# A Minibinder for tRNA Pseudouridine Synthase B

The binder covers a surface of loops and helices on tRNA pseudouridine synthase B from Entomoplasmatales, where nonpolar side chains lie among charged groups and exposed backbone. All structures and outcomes described here are computed predictions, and none has been measured in an experiment.

Target sequence: MNKSGIIILNKPSGLSTNHLIQKIKRKLNIKKIGHAGTLDPLATGVVICLVNGGTKLSDYFLNENKAYEVTMKLFQATDTYDSDGQIIEEQDKFEILKTSVEEVISKFNGLTYDQEPPIYSAIKLDGKKLYEYARENQVVKINKREITINSLTLNDYSNDEISMTVYCSKGTYIRSLVVDIAKELNTIAHVTRLNRIESGNFKLQDALTIDECNNEHIINMFDAMKMADFVIIELAETLNIEHGKKIKLTTESDLVFISNTKKELIACYEREKENTFKCRRGGLNI

The starting binder has 65 residues and three helices: MTKEELQEARNEVATRVVYEFYDGYMDEEYYRIRREHGKEAAKKYFQDFFMREFEREFAEVLAKQ

The predicted pose of the binder on its target:
Amino acid sequence: MNKSGIIILNKPSGLSTNHLIQKIKRKLNIKKIGHAGTLDPLATGVVICLVNGGTKLSDYFLNENKAYEVTMKLFQATDTYDSDGQIIEEQDKFEILKTSVEEVISKFNGLTYDQEPPIYSAIKLDGKKLYEYARENQVVKINKREITINSLTLNDYSNDEISMTVYCSKGTYIRSLVVDIAKELNTIAHVTRLNRIESGNFKLQDALTIDECNNEHIINMFDAMKMADFVIIELAETLNIEHGKKIKLTTESDLVFISNTKKELIACYEREKENTFKCRRGGLNI
Amino acid sequence: MTKEELQEARNEVATRVVYEFYDGYMDEEYYRIRREHGKEAAKKYFQDFFMREFEREFAEVLAKQ
């Protein structure tokens, strides 16, 4: 029997996200596996593992907000923006007042801005047009990714370390965030600890280690989407849904999942106009 | 497509490919190669990935015209 759904994992430090899910695939004899959001190898915390038919749900989980605990080391920069990299610059320590840290945190709290990926700065320093497409003499521009820091809270600070809790939009690179924060403090920094404590509604206290995990921990697709606060509409007759036909629904939501009476997810539908919904993704039960 | 639309499509594909390199955590392998084999080897590692994936993904964009 090939169960489909998700597993909420607590990734240990030192493993890549892909290595983590391959260990689960082997342990549980899973046919198809994926994940909904890479964690850096040094990082710990929540990884949403996608099992069999659950791999069709990746975008819905990937697009959720995230929460992290992070520690940054001041006065040192590394090539990867974290302690897995090599130190590329050091500064003499100077006093950074708590009020200065609090002021900078306040600037980022609630901020929407265009963020550079970590590797962009390092590649620029070594050969500033590495990503240029020189064939046909064409230059490309790498666009920054817009992100939102929904909340930024100071947990602790010392002369050369700052610890914070970050609630942020999808696609936020915490490694880049700490570099951006350090810049506002007129210094340099890198990540030394990173722990994803939430991915959407999935929290670290509900996450399992590799050793704790077994087949009973696969959360079926219906329950997973309900736990993620997506609207699920149950229909007694699903033949039109299975054929991808437009349907009429009375709901305030612009995006809904359709289930049958056996709580089997069939499709994702999105509002086209008024009460008419079109199929966005079908075949979730196949 | 206009010249402006093609340039924007190239930028979008290039951006996506750079983020794929980063989201795959290949930047750590890049820096390992740089430390062990030098700057030019690491540049080649990135360039080989970028050129391969850009060509593939941009061809897909053009095919949808």

Each candidate is made by editing the template, the best binder so far, and is compared with it.

## 1. A14->L and R34->Y

Binder A14, in helix 1, rests against target V140, while R34, in helix 2, has no stable partner. Predicted affinity falls, and the template stays. The candidate cannot be placed reliably on the target. Leucine may crowd V140, but neither edit is tested alone.

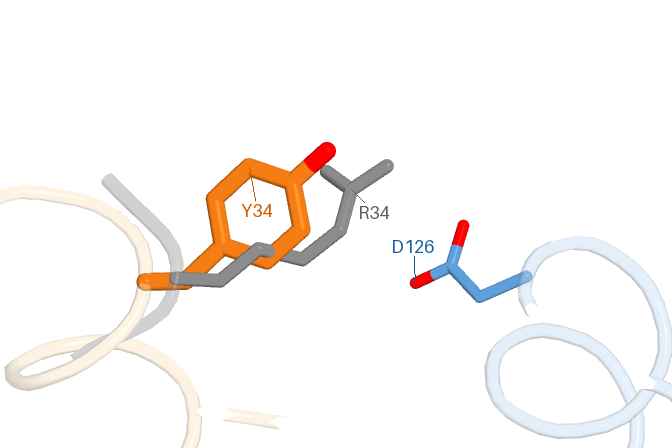
R34->Y overlaid on the earlier pose near target D126, with the old side chain gray, the new one orange and target residues blue. In every panel, a dashed line is a polar contact in that particular model; the text counts only contacts that most of the models share.

## 2. Y25->L and D27->L

Y25, in the binder's loop, lies against target D40, P41 and R175 and hydrogen-bonds to D82. Binder D27, in helix 2, forms a salt bridge with target R175. Predicted affinity holds about level, and neither edit is kept. The binder shifts, bringing L25 against target N18 and leaving L27 grazing target I119 and R175. A new hydrogen bond from binder E28 to the target's T17 backbone may offset the losses.

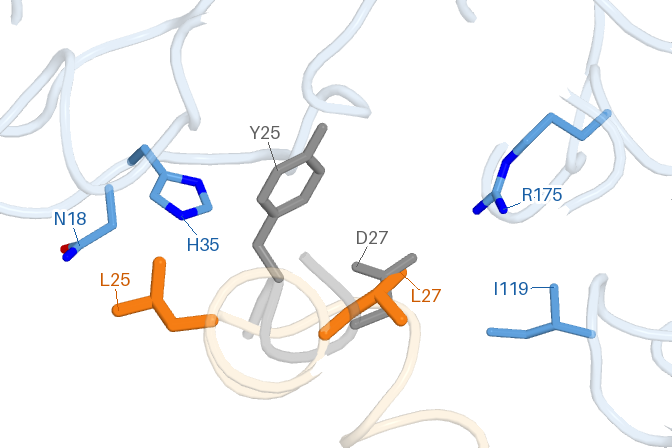
Y25->L and D27->L near target N18, H35, I119 and R175, with the old binder overlaid on the new pose.

## 3. R34->K

Binder R34 makes no lasting contact. The calculation has no real preference, so arginine stays. K34 gains a salt bridge with target D79 and binder E28 reaches target T17, but binder D23 loses its backbone hydrogen bond to target T38. These changes may cancel.

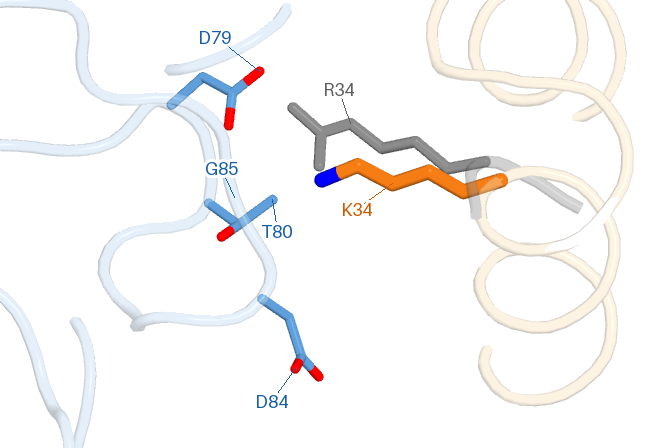
R34->K near target D79, T80 and D84, with the old binder overlaid on the new pose.

## 4. Q47->A

Q47, in binder helix 3, leans on target L130. The candidate roughly matches the template in silico and is set aside. Alanine only brushes target K129, suggesting that the glutamine contact contributes little here.

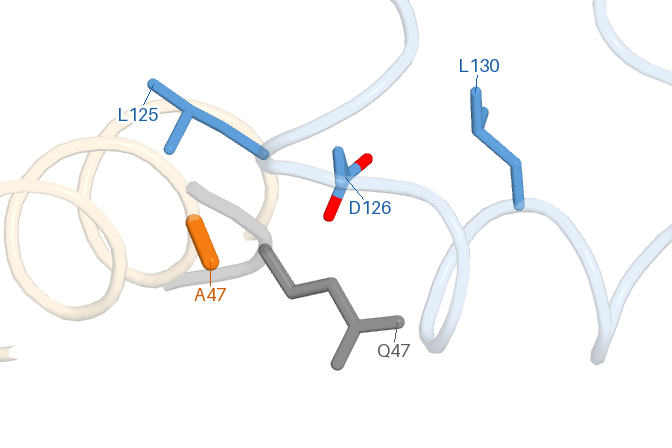
Q47->A beside target L125, D126 and L130.

## 5. T15->S

T15, in binder helix 1, touches target N143 and hydrogen-bonds to its backbone. Predicted binding is essentially unchanged, and threonine remains. Serine preserves both interactions, so the methyl group appears dispensable. Elsewhere, binder D27 loses its salt bridge while binder K39 gains one with target D126.

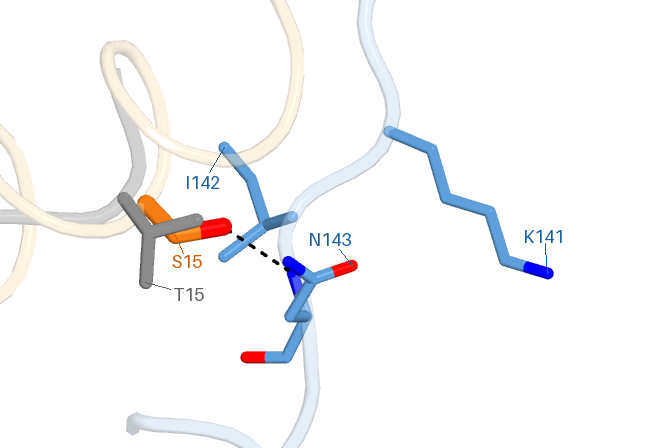
T15->S beside target K141, I142 and N143.

## 6. Y25->E

The binder's loop tyrosine contacts target D40, P41, D82 and R175. Predicted affinity rises, and this candidate becomes the template. E25 settles against target S16, T17 and T38, hydrogen-bonding to the T17 side chain and the backbone of T17 and N18. These two residues begin a helix, where free backbone NH groups probably welcome a carboxylate. Leucine, tried earlier, cannot make such bonds.

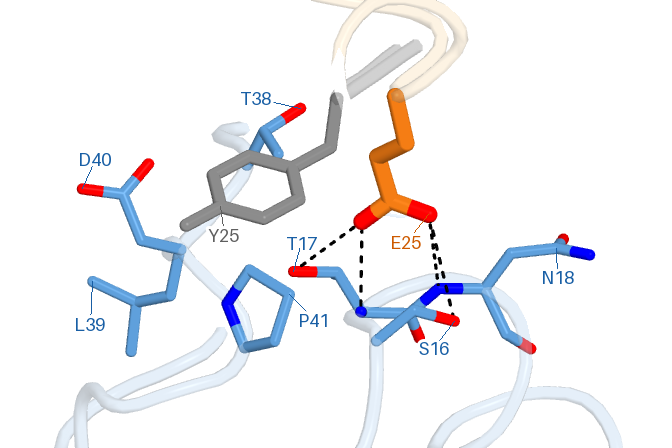
Y25->E among target S16, T17, N18, T38, D40 and P41.

## 7. D27->E

Binder D27 pairs with target R175. The candidate is predicted to bind more tightly, and the edit is carried forward. Glutamate keeps the salt bridge and also meets target I119. Its extra methylene plausibly adds nonpolar contact while leaving the charge within reach of the arginine.

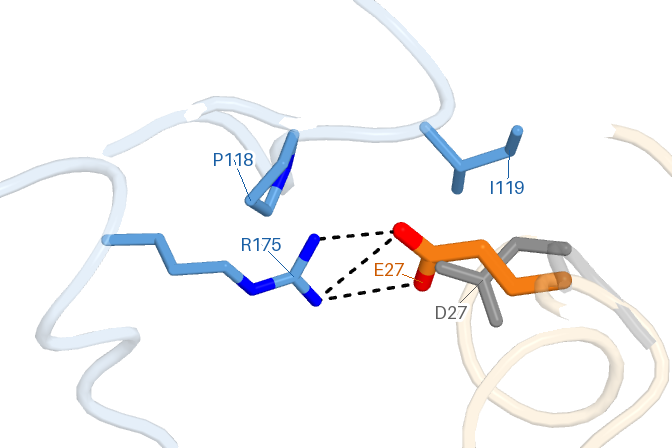
D27->E beside target P118, I119 and R175.

## 8. N11->H and F54->H

N11, in binder helix 1, touches target K141 and hydrogen-bonds to its backbone. F54, in helix 3, covers target Y133 and V140. Predicted affinity falls sharply, and both edits are dropped. No dependable binding geometry emerges. Histidine might disrupt the backbone bond, be too polar to replace phenylalanine, or both.

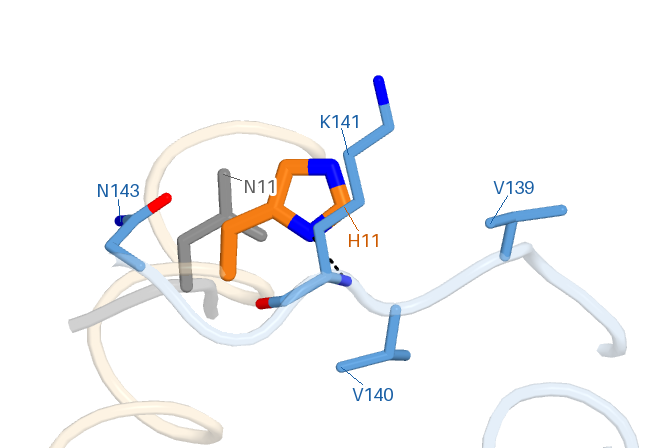
N11->H beside target V139, V140, K141 and N143.

## 9. Y19->I

Y19, in binder helix 1, sits against target P117, R145 and Y173. The computed outcome is about even, so tyrosine stays. Of those partners, isoleucine retains only R145, which suggests that the ring is not essential.

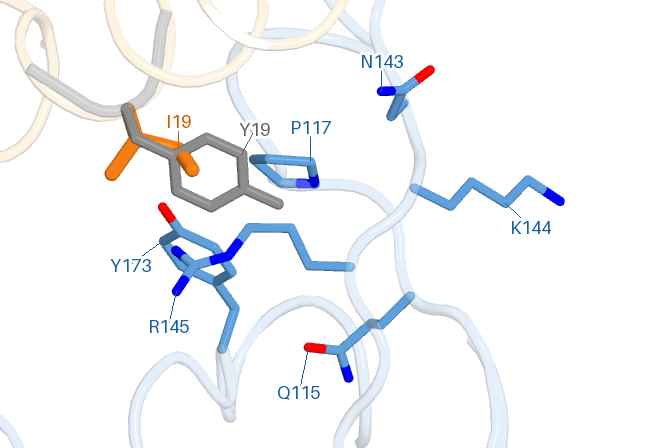
Y19->I among target P117, R145 and Y173.

## 10. R10->K and D23->P

In binder helix 1, R10 touches and hydrogen-bonds to target Q138, and the D23 backbone bonds to target T38. The pair underperforms in silico and is discarded. K10 keeps its hydrogen bond, but P23 trades its bond for contact with target Y173, and binder Y22 loses target T38 and D40. Proline, rigid and lacking an amide hydrogen, may distort the helix end, though its effect is not isolated.

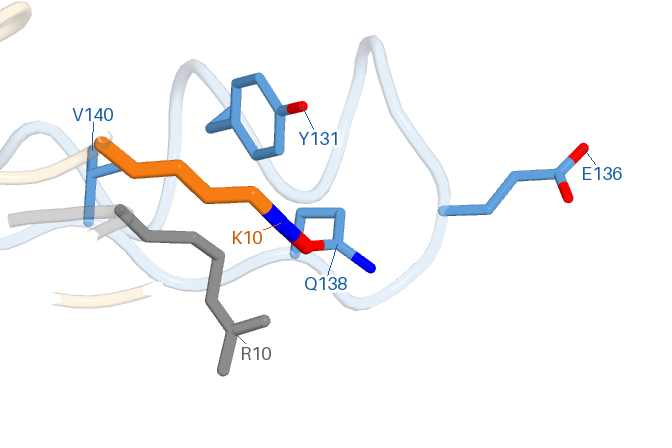
R10->K near target Y131, E136, Q138 and V140.

## 11. N11->D and E28->N

Binder N11 bonds to the target's K141 backbone, while E28, in helix 2, only skims target S16 and P41. The calculation favors this candidate, making it the template. D11 preserves the backbone bond, and N28 sits more fully against target P41. Aspartate may complement the lysine's charge, and asparagine may ease repulsion near target D40. Either edit could account for the gain.

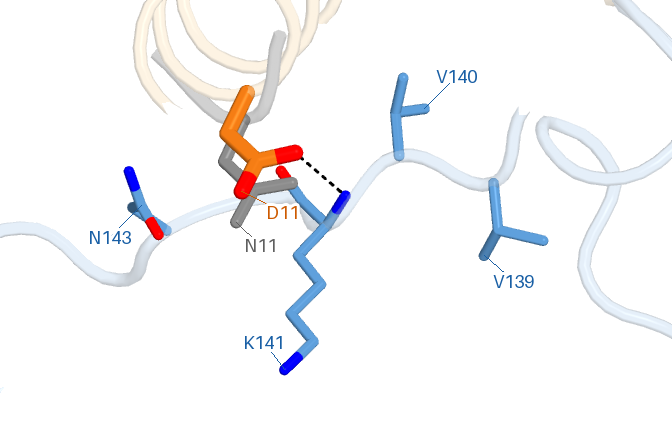
N11->D beside target V139, V140, K141 and N143.

## 12. Y22->A and D23->L

At the end of binder helix 1, Y22 contacts target T38 and Y173 and hydrogen-bonds to D40. The binder's D23 backbone bonds to target T38. This candidate is predicted to bind far more weakly and is not kept. A22 still touches target Y173 and L23 meets target T38, but both hydrogen bonds vanish, along with helix 3 contacts to target L130 and Y131. Together, the edits may loosen the binder's overall seating.

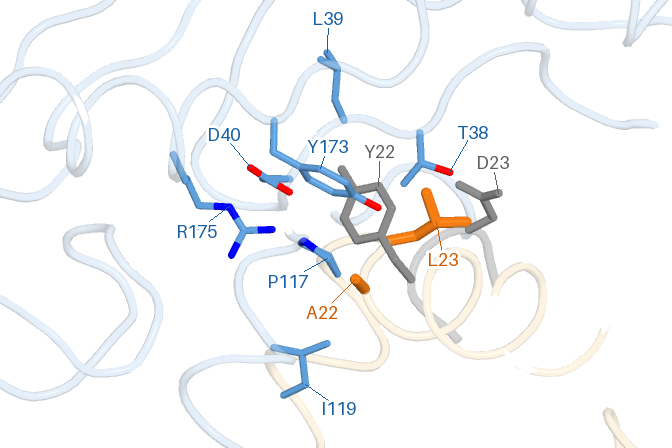
Y22->A and D23->L among target T38, D40, P117 and Y173.

## 13. R34->K and K43->Q

Binder R34 now forms salt bridges with target D79 and D126, and K43, in helix 3, rests on target L130. The candidate outperforms the template in silico and replaces it. K34 keeps both bridges, while Q43 lies against target D126 and hydrogen-bonds to its backbone. That bond is a plausible source of the gain, since R34->K alone makes little difference, although that comparison uses an earlier template.

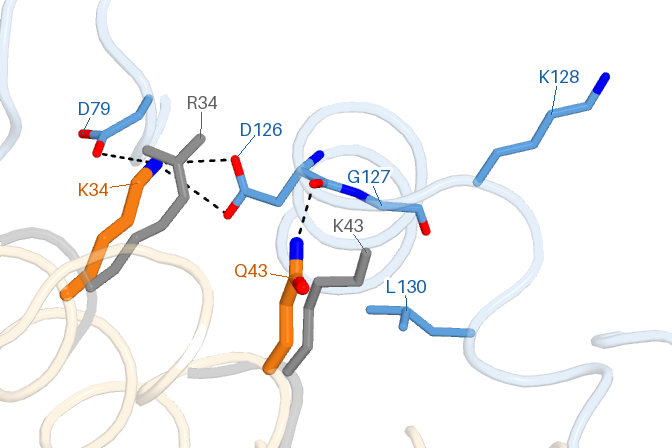
R34->K and K43->Q near target D79, D126 and L130.

## 14. R10->K and K39->L

Binder R10 now only grazes target Q138 and V140, and K39, in helix 3, lightly touches target D126. The calculation strongly disfavors the pair, so the template stands. K10 remains peripheral, L39 presses against target D126, and binder Y22 loses target T38 and D40. Replacing a positive charge with hydrocarbon beside an aspartate may be costly, but R10->K, also present in candidate 10, could contribute.

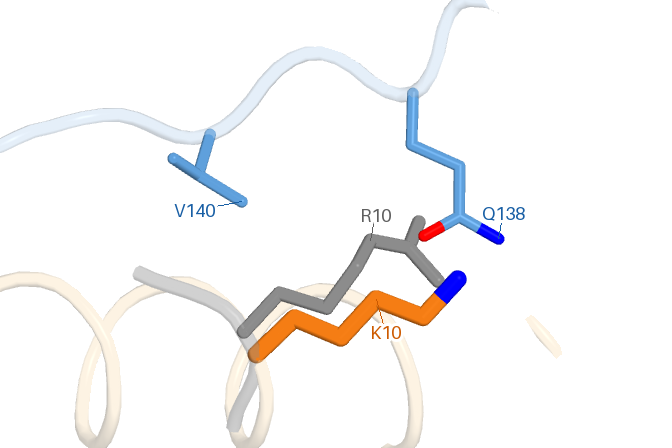
R10->K beside target Q138 and V140.

## 15. E27->Y and Q43->V

Binder E27 engages target I119 and R175, and Q43 bonds to the target's D126 backbone. Predicted affinity falls steeply, and neither edit survives. Y27 still touches target I119 but offers R175 only a hydrogen bond, while V43 finds no regular partner. Because candidates 2 and 5 tolerate losing that salt bridge, its loss may not be the whole explanation.

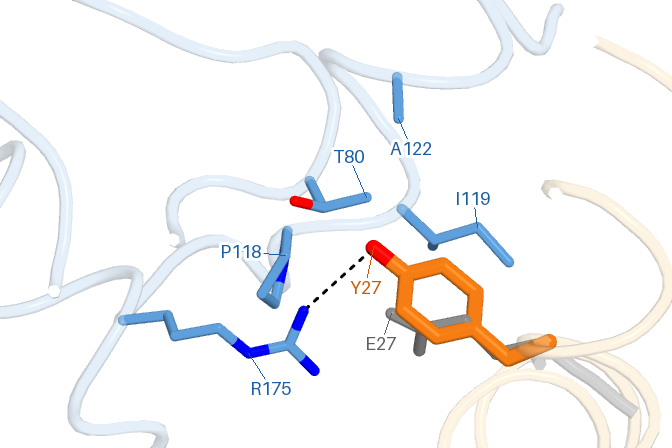
E27->Y among target T80, I119, A122 and R175.

## 16. Y31->W and E57->Q

Y31, in binder helix 2, spans target D79, T80 and I119 and hydrogen-bonds to the D79 backbone. Binder E57, in helix 3, has no persistent contact. Predicted affinity hardly moves, and the template is retained. Tryptophan covers the same residues without the bond, and Q57 stays unengaged, so an aromatic surface may suffice at position 31. Binder Y22 again loses target T38 and D40, so that loss alone does not explain the earlier declines.

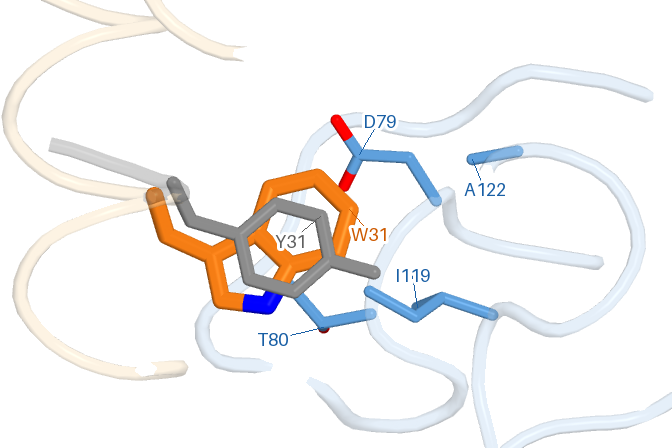
Y31->W beside target D79, T80, I119 and A122.

## The resulting design

Candidate 13 is the best overall and is predicted to bind far more tightly than the starting binder. It carries N11->D, Y25->E, D27->E, E28->N, R34->K and K43->Q.

Final sequence: MTKEELQEARDEVATRVVYEFYDGEMENEYYRIKREHGKEAAQKYFQDFFMREFEREFAEVLAKQ

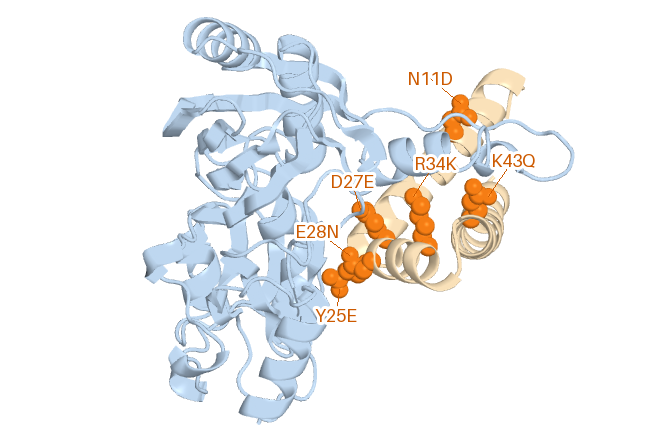
The final complex, with the target pale blue, the binder pale orange and side chains that differ from the start as orange spheres.

## What this target wants

The predictions most clearly favor two binder glutamates, each supported by a single edit: E25 at the start of the target's T17 helix, and E27 against target I119 and R175. With evidence only from paired edits, they also favor aspartate at binder position 11 beside target K141, a neutral amide at 28 by target P41, and glutamine at 43 for the target's D126 backbone. A positive side chain at 34 bridges target D79 and D126.

Binder A14, V18, F21, Y22, Y31, F46 and F54 supply much of the modelled nonpolar contact. Serine at 15, isoleucine at 19, tryptophan at 31 and alanine at 47 are tolerated without benefit.

The calculation disfavors pairs of edits that enlarge A14, put histidine at 11 and 54, remove the Y22 ring, introduce proline at 23, or place nonpolar side chains at 39 or 43 near target D126. Each is a reason for caution, though none is tested alone.